User: The target is an HPt domain-containing protein from Janthinobacterium: MTQSYLMIAPPVLLAATGDDRELFCSLSQTFLDTAPALLARLEQAAGAGALTAFVHACHTLRGTTMLLGGHELSALLAELERQARRGEPPGAAPLQQVARLFALTCEEVRLSIANFQDIQ

The starting minibinder is: SKEEIERLMRLVKKYLEERKDLLGDEYDPEFSPLELFELVKRKIKTSTEFALEFIAFLYDKLSEEDAHKLVEALKQ

Structure prediction before any mutation:
Amino acid sequence: MTQSYLMIAPPVLLAATGDDRELFCSLSQTFLDTAPALLARLEQAAGAGALTAFVHACHTLRGTTMLLGGHELSALLAELERQARRGEPPGAAPLQQVARLFALTCEEVRLSIANFQDIQ
Amino acid sequence: SKEEIERLMRLVKKYLEERKDLLGDEYDPEFSPLELFELVKRKIKTSTEFALEFIAFLYDKLSEEDAHKLVEALKQ
Repeated sequence: MTQSYLMIAPPVLLAATGDDRELFCSLSQTFLDTAPALLARLEQAAGAGALTAFVHACHTLRGTTMLLGGHELSALLAELERQARRGEPPGAAPLQQVARLFALTCEEVRLSIANFQDIQ
Repeated sequence: SKEEIERLMRLVKKYLEERKDLLGDEYDPEFSPLELFELVKRKIKTSTEFALEFIAFLYDKLSEEDAHKLVEALKQ
């Protein structure tokens, strides 16, 4: 049975690790452990109008999201980063969309770890 | 090869000028490319958070082929 992913592409991270299943799971779990705080910093910076901190948080989260193969979330983060570099703070709707896509991304990362742990 | 690793790490060192936060106070701009390689290799083995962020940085800044070569070398 083939697992379907809408938010991530696990083969992207697996290839980046050199097909190392153990490293794949370790990096995926590290994303789950560390990325929520980064999202919180992103949201806090947006609420404070701190565009430099917002750009930094967007850039960092985008990089790790791209490594997961998360094309939709990474594209949204890139757009918000570009807008903020021009001095344009993010609107509430795009921020809500980031949070929605992030939650879906995390669910799929959890699933990918479980699926790789079942493979022997 | 050692020569290819040195070339890649010279590129990494250049790109690290805008991401000095990745290494924090462990970064020394006087490091040779190979000294930097050994530092990163050690950090990847001791911190999965560093490994995630640094590998993402490599794939962001280097070609996919070069990033892959460097990741394989760092895992050894």

Where do they meet?

Reply: Binder helices 3 and 4 cover a mostly helical site, where the target's Leu27, Phe31 and Leu67 lie among threonines, with Asp20 on a nearby loop. All structures and binding outcomes here are computed predictions, not assay measurements. Mutated residues belong to the binder, and their contact partners to the target.

User: Leu52, in helix 3, packs against Leu27, Thr30, Phe31 and Thr64. With Leu52→Ile, should we expect improvement?

Reply: No, expect a steep decline, with no reliable pose. Isoleucine is equally hydrophobic but branches nearer the backbone, so this pocket probably selects for shape.

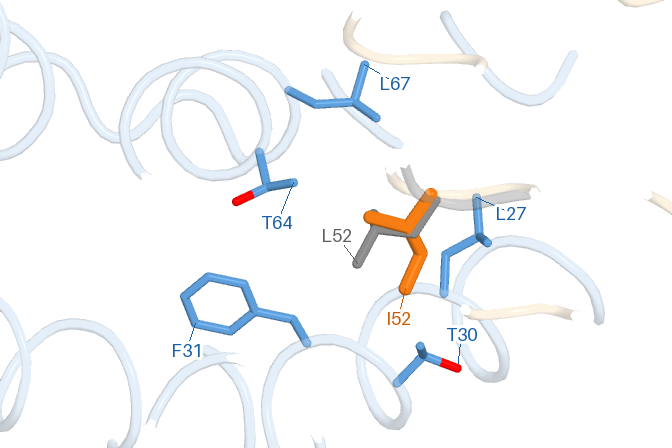
Leu52→Ile overlaid on the earlier pose, with the old side chain gray, the new orange, and target residues including Leu27, Phe31 and Thr64 blue. In every panel, a dashed line is a polar contact in that particular model; the text goes by what most predictions agree on, which may be fewer bonds.

User: Ile55, also in helix 3, touches Leu67. Is the binder improved by Ile55→Val?

Reply: It appears not; predicted binding worsens. Valine still reaches Leu67 but, being smaller, probably covers it less well.

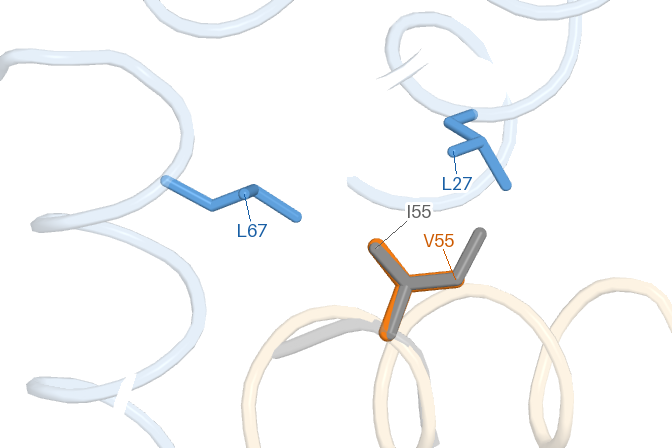
Ile55→Val beside target Leu27 and Leu67.

User: In helix 3, Glu49 rests on Thr34 and Ala56 on Thr64; Glu72, in helix 4, grazes Thr17 and Gly18. Does combining Glu49→Asp, Leu52→Gln, Ala56→Gly and Glu72→Ser gain or lose affinity?

Reply: It is predicted to lose heavily, and its placement is uncertain. Glutamine brings polarity to a hydrophobic pocket and glycine may loosen the helix, though neither is tested alone.

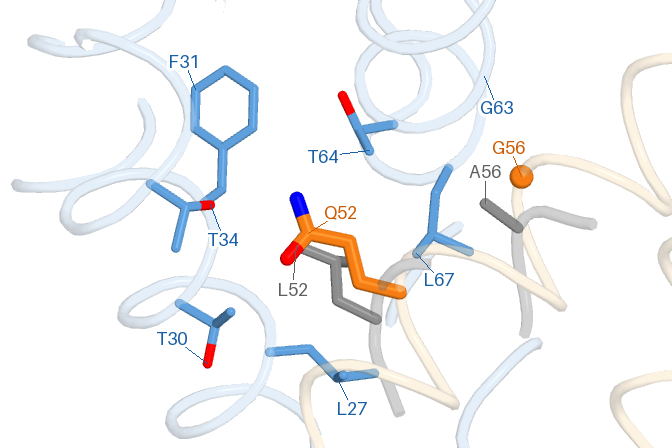
Leu52→Gln and Ala56→Gly near target Leu27, Phe31 and Thr64.

User: Asp60 brushes His59 and Arg62. Lys75, in helix 4, hydrogen-bonds to Thr17's backbone and forms a salt bridge with Asp20. Do Leu52→Phe, Ala56→Pro, Asp60→Asn and Lys75→Glu leave binding better or worse?

Reply: Far worse, by prediction, with no dependable pose. Proline could kink helix 3, and glutamate could repel Asp20.

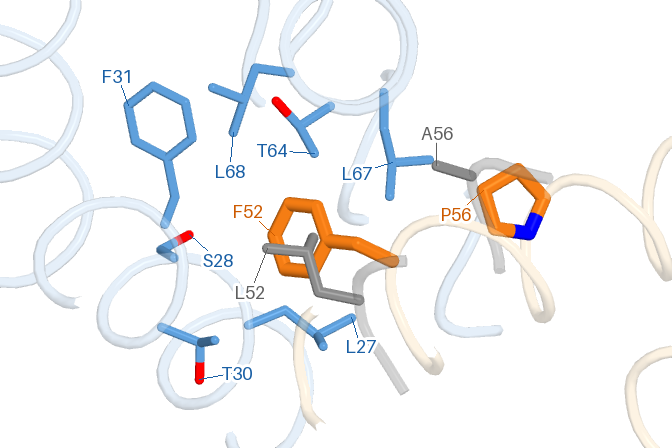
Leu52→Phe and Ala56→Pro near target Leu27, Phe31 and Thr64.

User: Glu53 only skims Thr60. Would Leu52→Phe, Glu53→Arg, Ala56→His and Glu72→Ala help or hurt?

Reply: They are expected to hurt badly, leaving no convincing complex. Rings at positions 52 and 56 may crowd the face that meets Thr64.

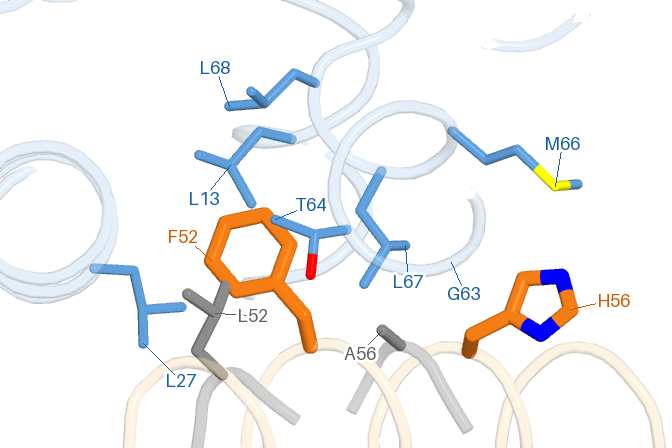
Leu52→Phe and Ala56→His near target Leu27, Thr64 and Leu67.

User: If we introduced Ile55→Leu at the Leu67 contact, should we expect improvement?

Reply: No, expect no meaningful change, so isoleucine stays. Leucine keeps the contact. Together with valine's result, this suggests size matters more than branching here.

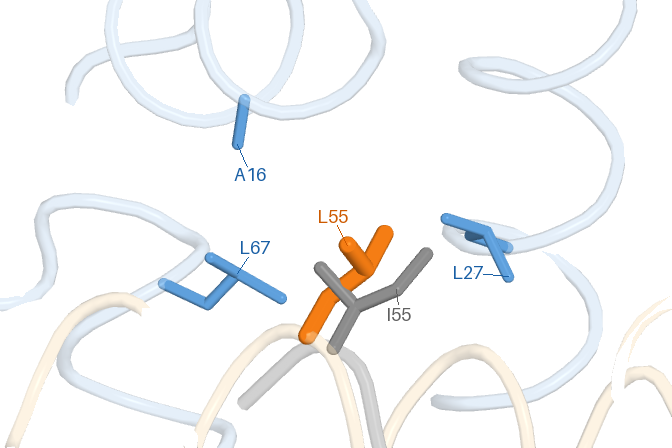
Ile55→Leu beside target Ala16, Leu27 and Leu67.

User: Leu16, in helix 1, has no lasting target contact; His68, in helix 4, grazes Ala15 and Gly18. Do Leu16→Met and His68→Lys improve the binder?

Reply: It appears so in the predictions, and this variant becomes the current lead. Lys68 packs against Ala15, perhaps helped by its long, flexible chain, while Met16 stays off the target. Either mutation could be responsible.

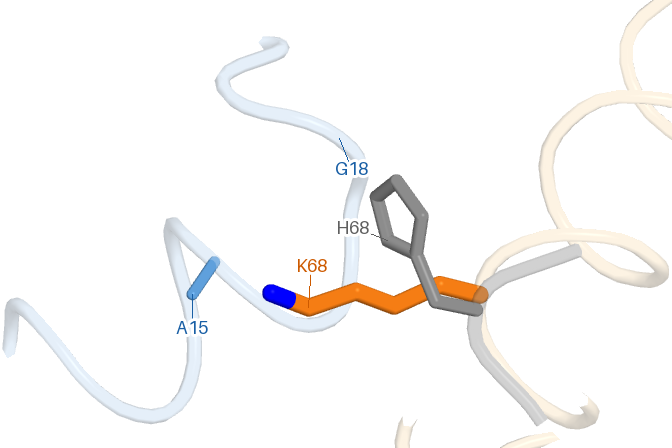
His68→Lys beside target Ala15 and Gly18.

User: Leu8, in helix 1, also lies off the interface. Is Leu8→Ile likely to gain or lose affinity?

Reply: It is predicted to gain, and joins the current lead. Ile8 makes no lasting target contact either, so contacts don't explain the gain.

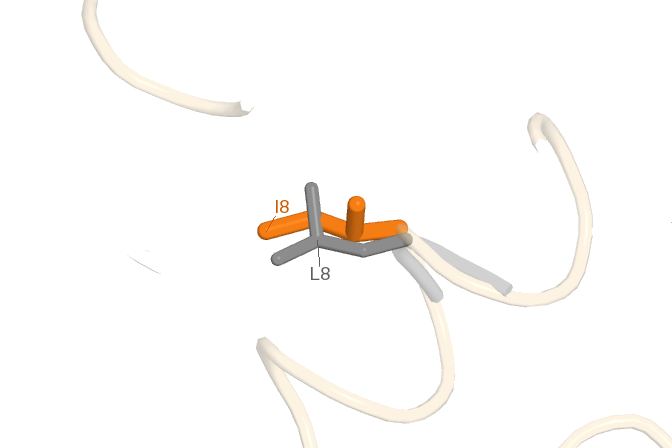
Leu8→Ile, with no target residue close enough to draw.

User: Glu49 meets Thr34, and Leu52 fills its pocket. Do Glu49→Arg and Leu52→Glu bind better or worse than the current lead?

Reply: Much worse, as modelled, with no trustworthy pose. Burying a charge against Leu27 and Phe31 is probably costly, though arginine may contribute.

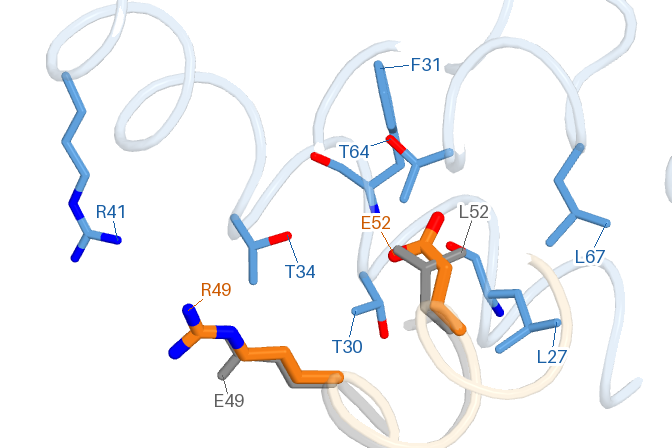
Leu52→Glu and Glu49→Arg near target Leu27, Phe31, Thr34 and Arg41.

User: Would Glu49→Ser and Ala56→Tyr, at the Thr34 and Thr64 contacts, help or hurt?

Reply: They are predicted to hurt greatly, and docking becomes unreliable even with Leu52 intact. Tyrosine may not fit alanine's space, and serine may lose Thr34.

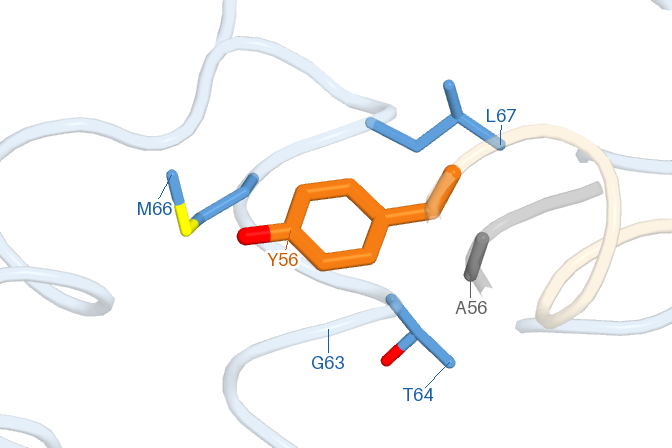
Ala56→Tyr near target Gly63, Thr64 and Leu67.

User: In the current lead, Lys68 only brushes Ala15, while Lys75 holds Thr17 and Asp20. Should we expect improvement from Lys68→Glu and Lys75→Met?

Reply: No, expect a large decline and no settled pose. Methionine can form neither lysine's salt bridge nor its side-chain hydrogen bond, a plausible cause alongside the charge reversal at 68.

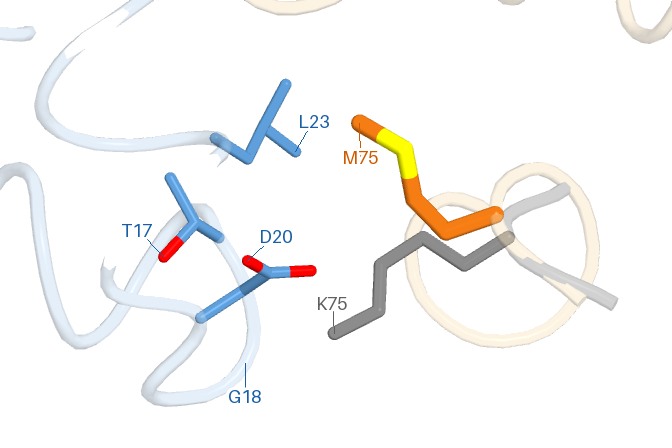
Lys75→Met overlaid on the earlier pose, near target Thr17, Asp20 and Leu23.

User: Val71, in helix 4, lies against Thr17. Is the binder improved by Val71→Thr plus Leu52→Thr in the pocket?

Reply: It appears not; predicted binding worsens sharply and the pose is uncertain. Both mutations put hydroxyls at hydrophobic contacts, and threonine may underfill the pocket.

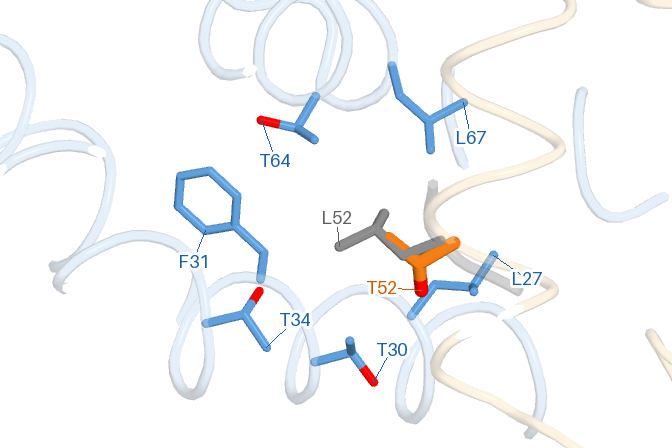
Leu52→Thr near target Leu27, Phe31 and Thr64.

User: Tyr59, in helix 3, hydrogen-bonds to Ala16's backbone and packs against Ala16 and Leu67. Assess the affinity of a variant with Glu49→Tyr, Ile55→Met, Tyr59→Asp and Val71→Ile.

Reply: A large loss is predicted, without a credible pose. Aspartate lacks tyrosine's reach and ring surface, which may matter, but the other mutations could share the blame.

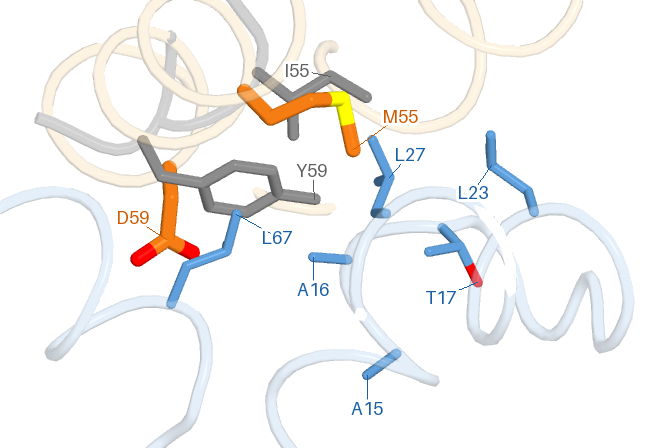
Ile55→Met and Tyr59→Asp near target Ala16, Leu27 and Leu67.

User: Take the pocket, Thr64, Ala16 and Asp20 contacts together. Do Leu52→Ser, Ala56→Phe, Tyr59→Trp and Lys75→Arg leave binding better or worse?

Reply: Far worse, the predictions say, with no clear placement. Arginine keeps the charge and tryptophan is still aromatic, but serine may leave a cavity while phenylalanine crowds Thr64.

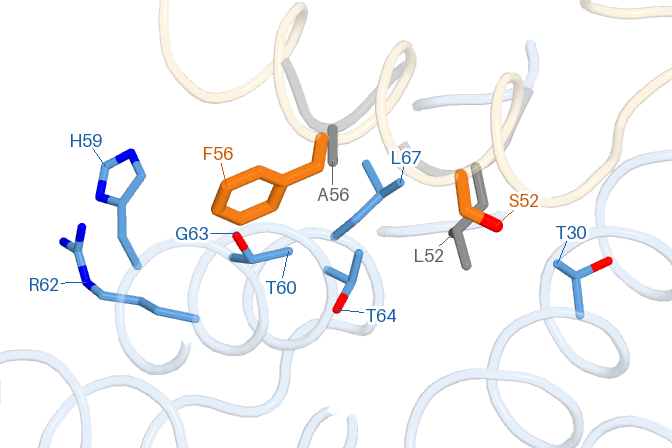
Leu52→Ser and Ala56→Phe overlaid on the earlier pose, near target Thr30, Gly63 and Thr64.

User: Would Glu49→Leu, Leu52→Ile, Ile55→Met and Lys68→Ile, facing Thr34, the pocket, Leu67 and Ala15, help or hurt?

Reply: Expect them to hurt severely, with no reliable complex. Leu52→Ile was already damaging alone, and added hydrophobicity does not appear to compensate.

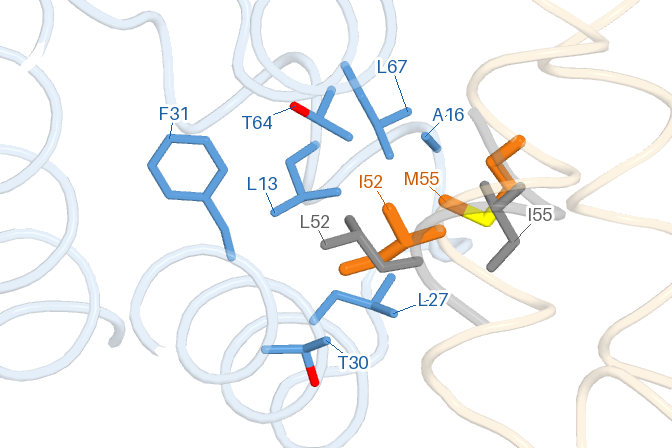
Leu52→Ile and Ile55→Met near target Leu27, Phe31 and Leu67.

User: Thr48, in helix 3, packs against and hydrogen-bonds to Thr30. The binder's loop residue Phe31 and helix 2 residues Arg42 and Ile44 lack steady target contacts. Should we expect improvement from Phe31→Met, Arg42→Lys, Ile44→Phe and Thr48→Lys?

Reply: Yes, improvement is expected, and all four enter the current lead. Lys48 still packs against Thr30 but loses the hydrogen bond. Phe44 grazes Leu23, and the binder's Lys75 now packs against Leu23 too, while Met31 and Lys42 stay clear. Better coverage of Leu23 may help, but no single mutation can be credited.

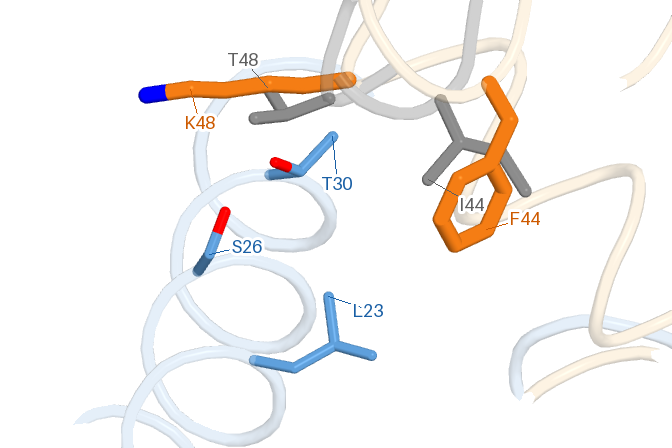
Thr48→Lys and Ile44→Phe near target Leu23, Ser26 and Thr30.

User: The binder's Lys20 sits in a loop, off the interface. Is Lys20→Pro an improvement?

Reply: It appears not; predicted binding is about unchanged, so lysine stays. Proline also remains off the target, and loops often tolerate it.

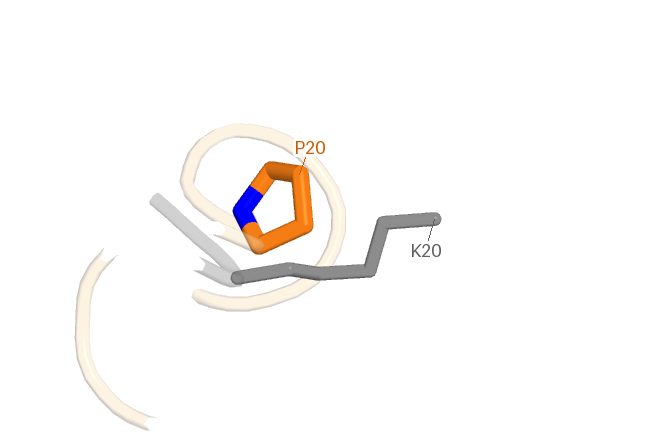
Lys20→Pro, with no target residue close enough to draw.

User: With Leu52 in its pocket and Lys68 brushing Ala15, is Leu52→Thr plus Lys68→Arg likely to gain or lose affinity?

Reply: A large loss is predicted. Thr52 only skims Leu27, Thr30, Thr64 and Leu67, and misses Phe31. Arg68 has no steady contact, and the binder's Tyr59 no longer packs against Leu67. An underfilled pocket may loosen neighbouring contacts, though arginine's share is unknown.

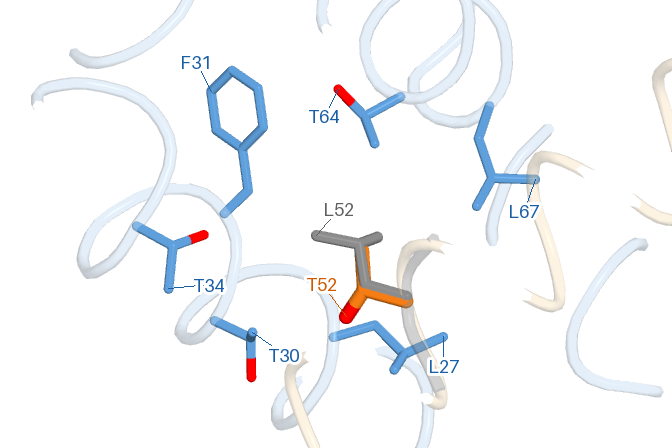
Leu52→Thr near target Leu27, Phe31, Thr64 and Leu67.

User: Which design is best overall?

Reply: The current lead, carrying Leu8→Ile, Leu16→Met, Phe31→Met, Arg42→Lys, Ile44→Phe, Thr48→Lys and His68→Lys. It is predicted to bind far better than the starting design, with a confidently modelled interface.

Its sequence is: SKEEIERIMRLVKKYMEERKDLLGDEYDPEMSPLELFELVKKKFKTSKEFALEFIAFLYDKLSEEDAKKLVEALKQ

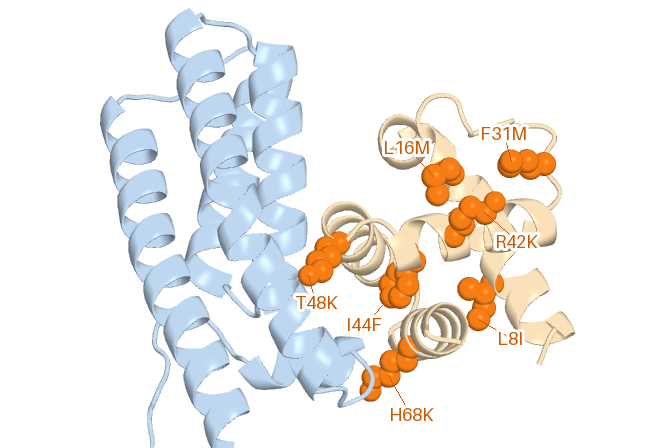
The final complex, with the target pale blue, the binder pale orange and side chains that differ from the start as orange spheres.

User: What does this target want from a binder?

Reply: The predictions favor leucine at binder position 52, against the target's Leu27, Thr30, Phe31 and Thr64. Every variant replacing it fares far worse, although only isoleucine is tested alone. Position 55 suits isoleucine or leucine against Leu67, while valine seems too small.

On evidence from combined mutations, they also favor small Ala56 against Gly63 and Thr64, Tyr59 reaching Ala16's backbone and Leu67, and positively charged Lys75 linking Thr17, Asp20 and Leu23. Glu49 against Thr34 is worth keeping, while position 48 can meet Thr30 without a hydrogen bond.

They argue against reshaping or adding polarity to position 52, bulk or helix breakers at 56, and removing the positive charge at 75. The predicted gains come from variants that preserve this core and alter its rim or residues away from the target.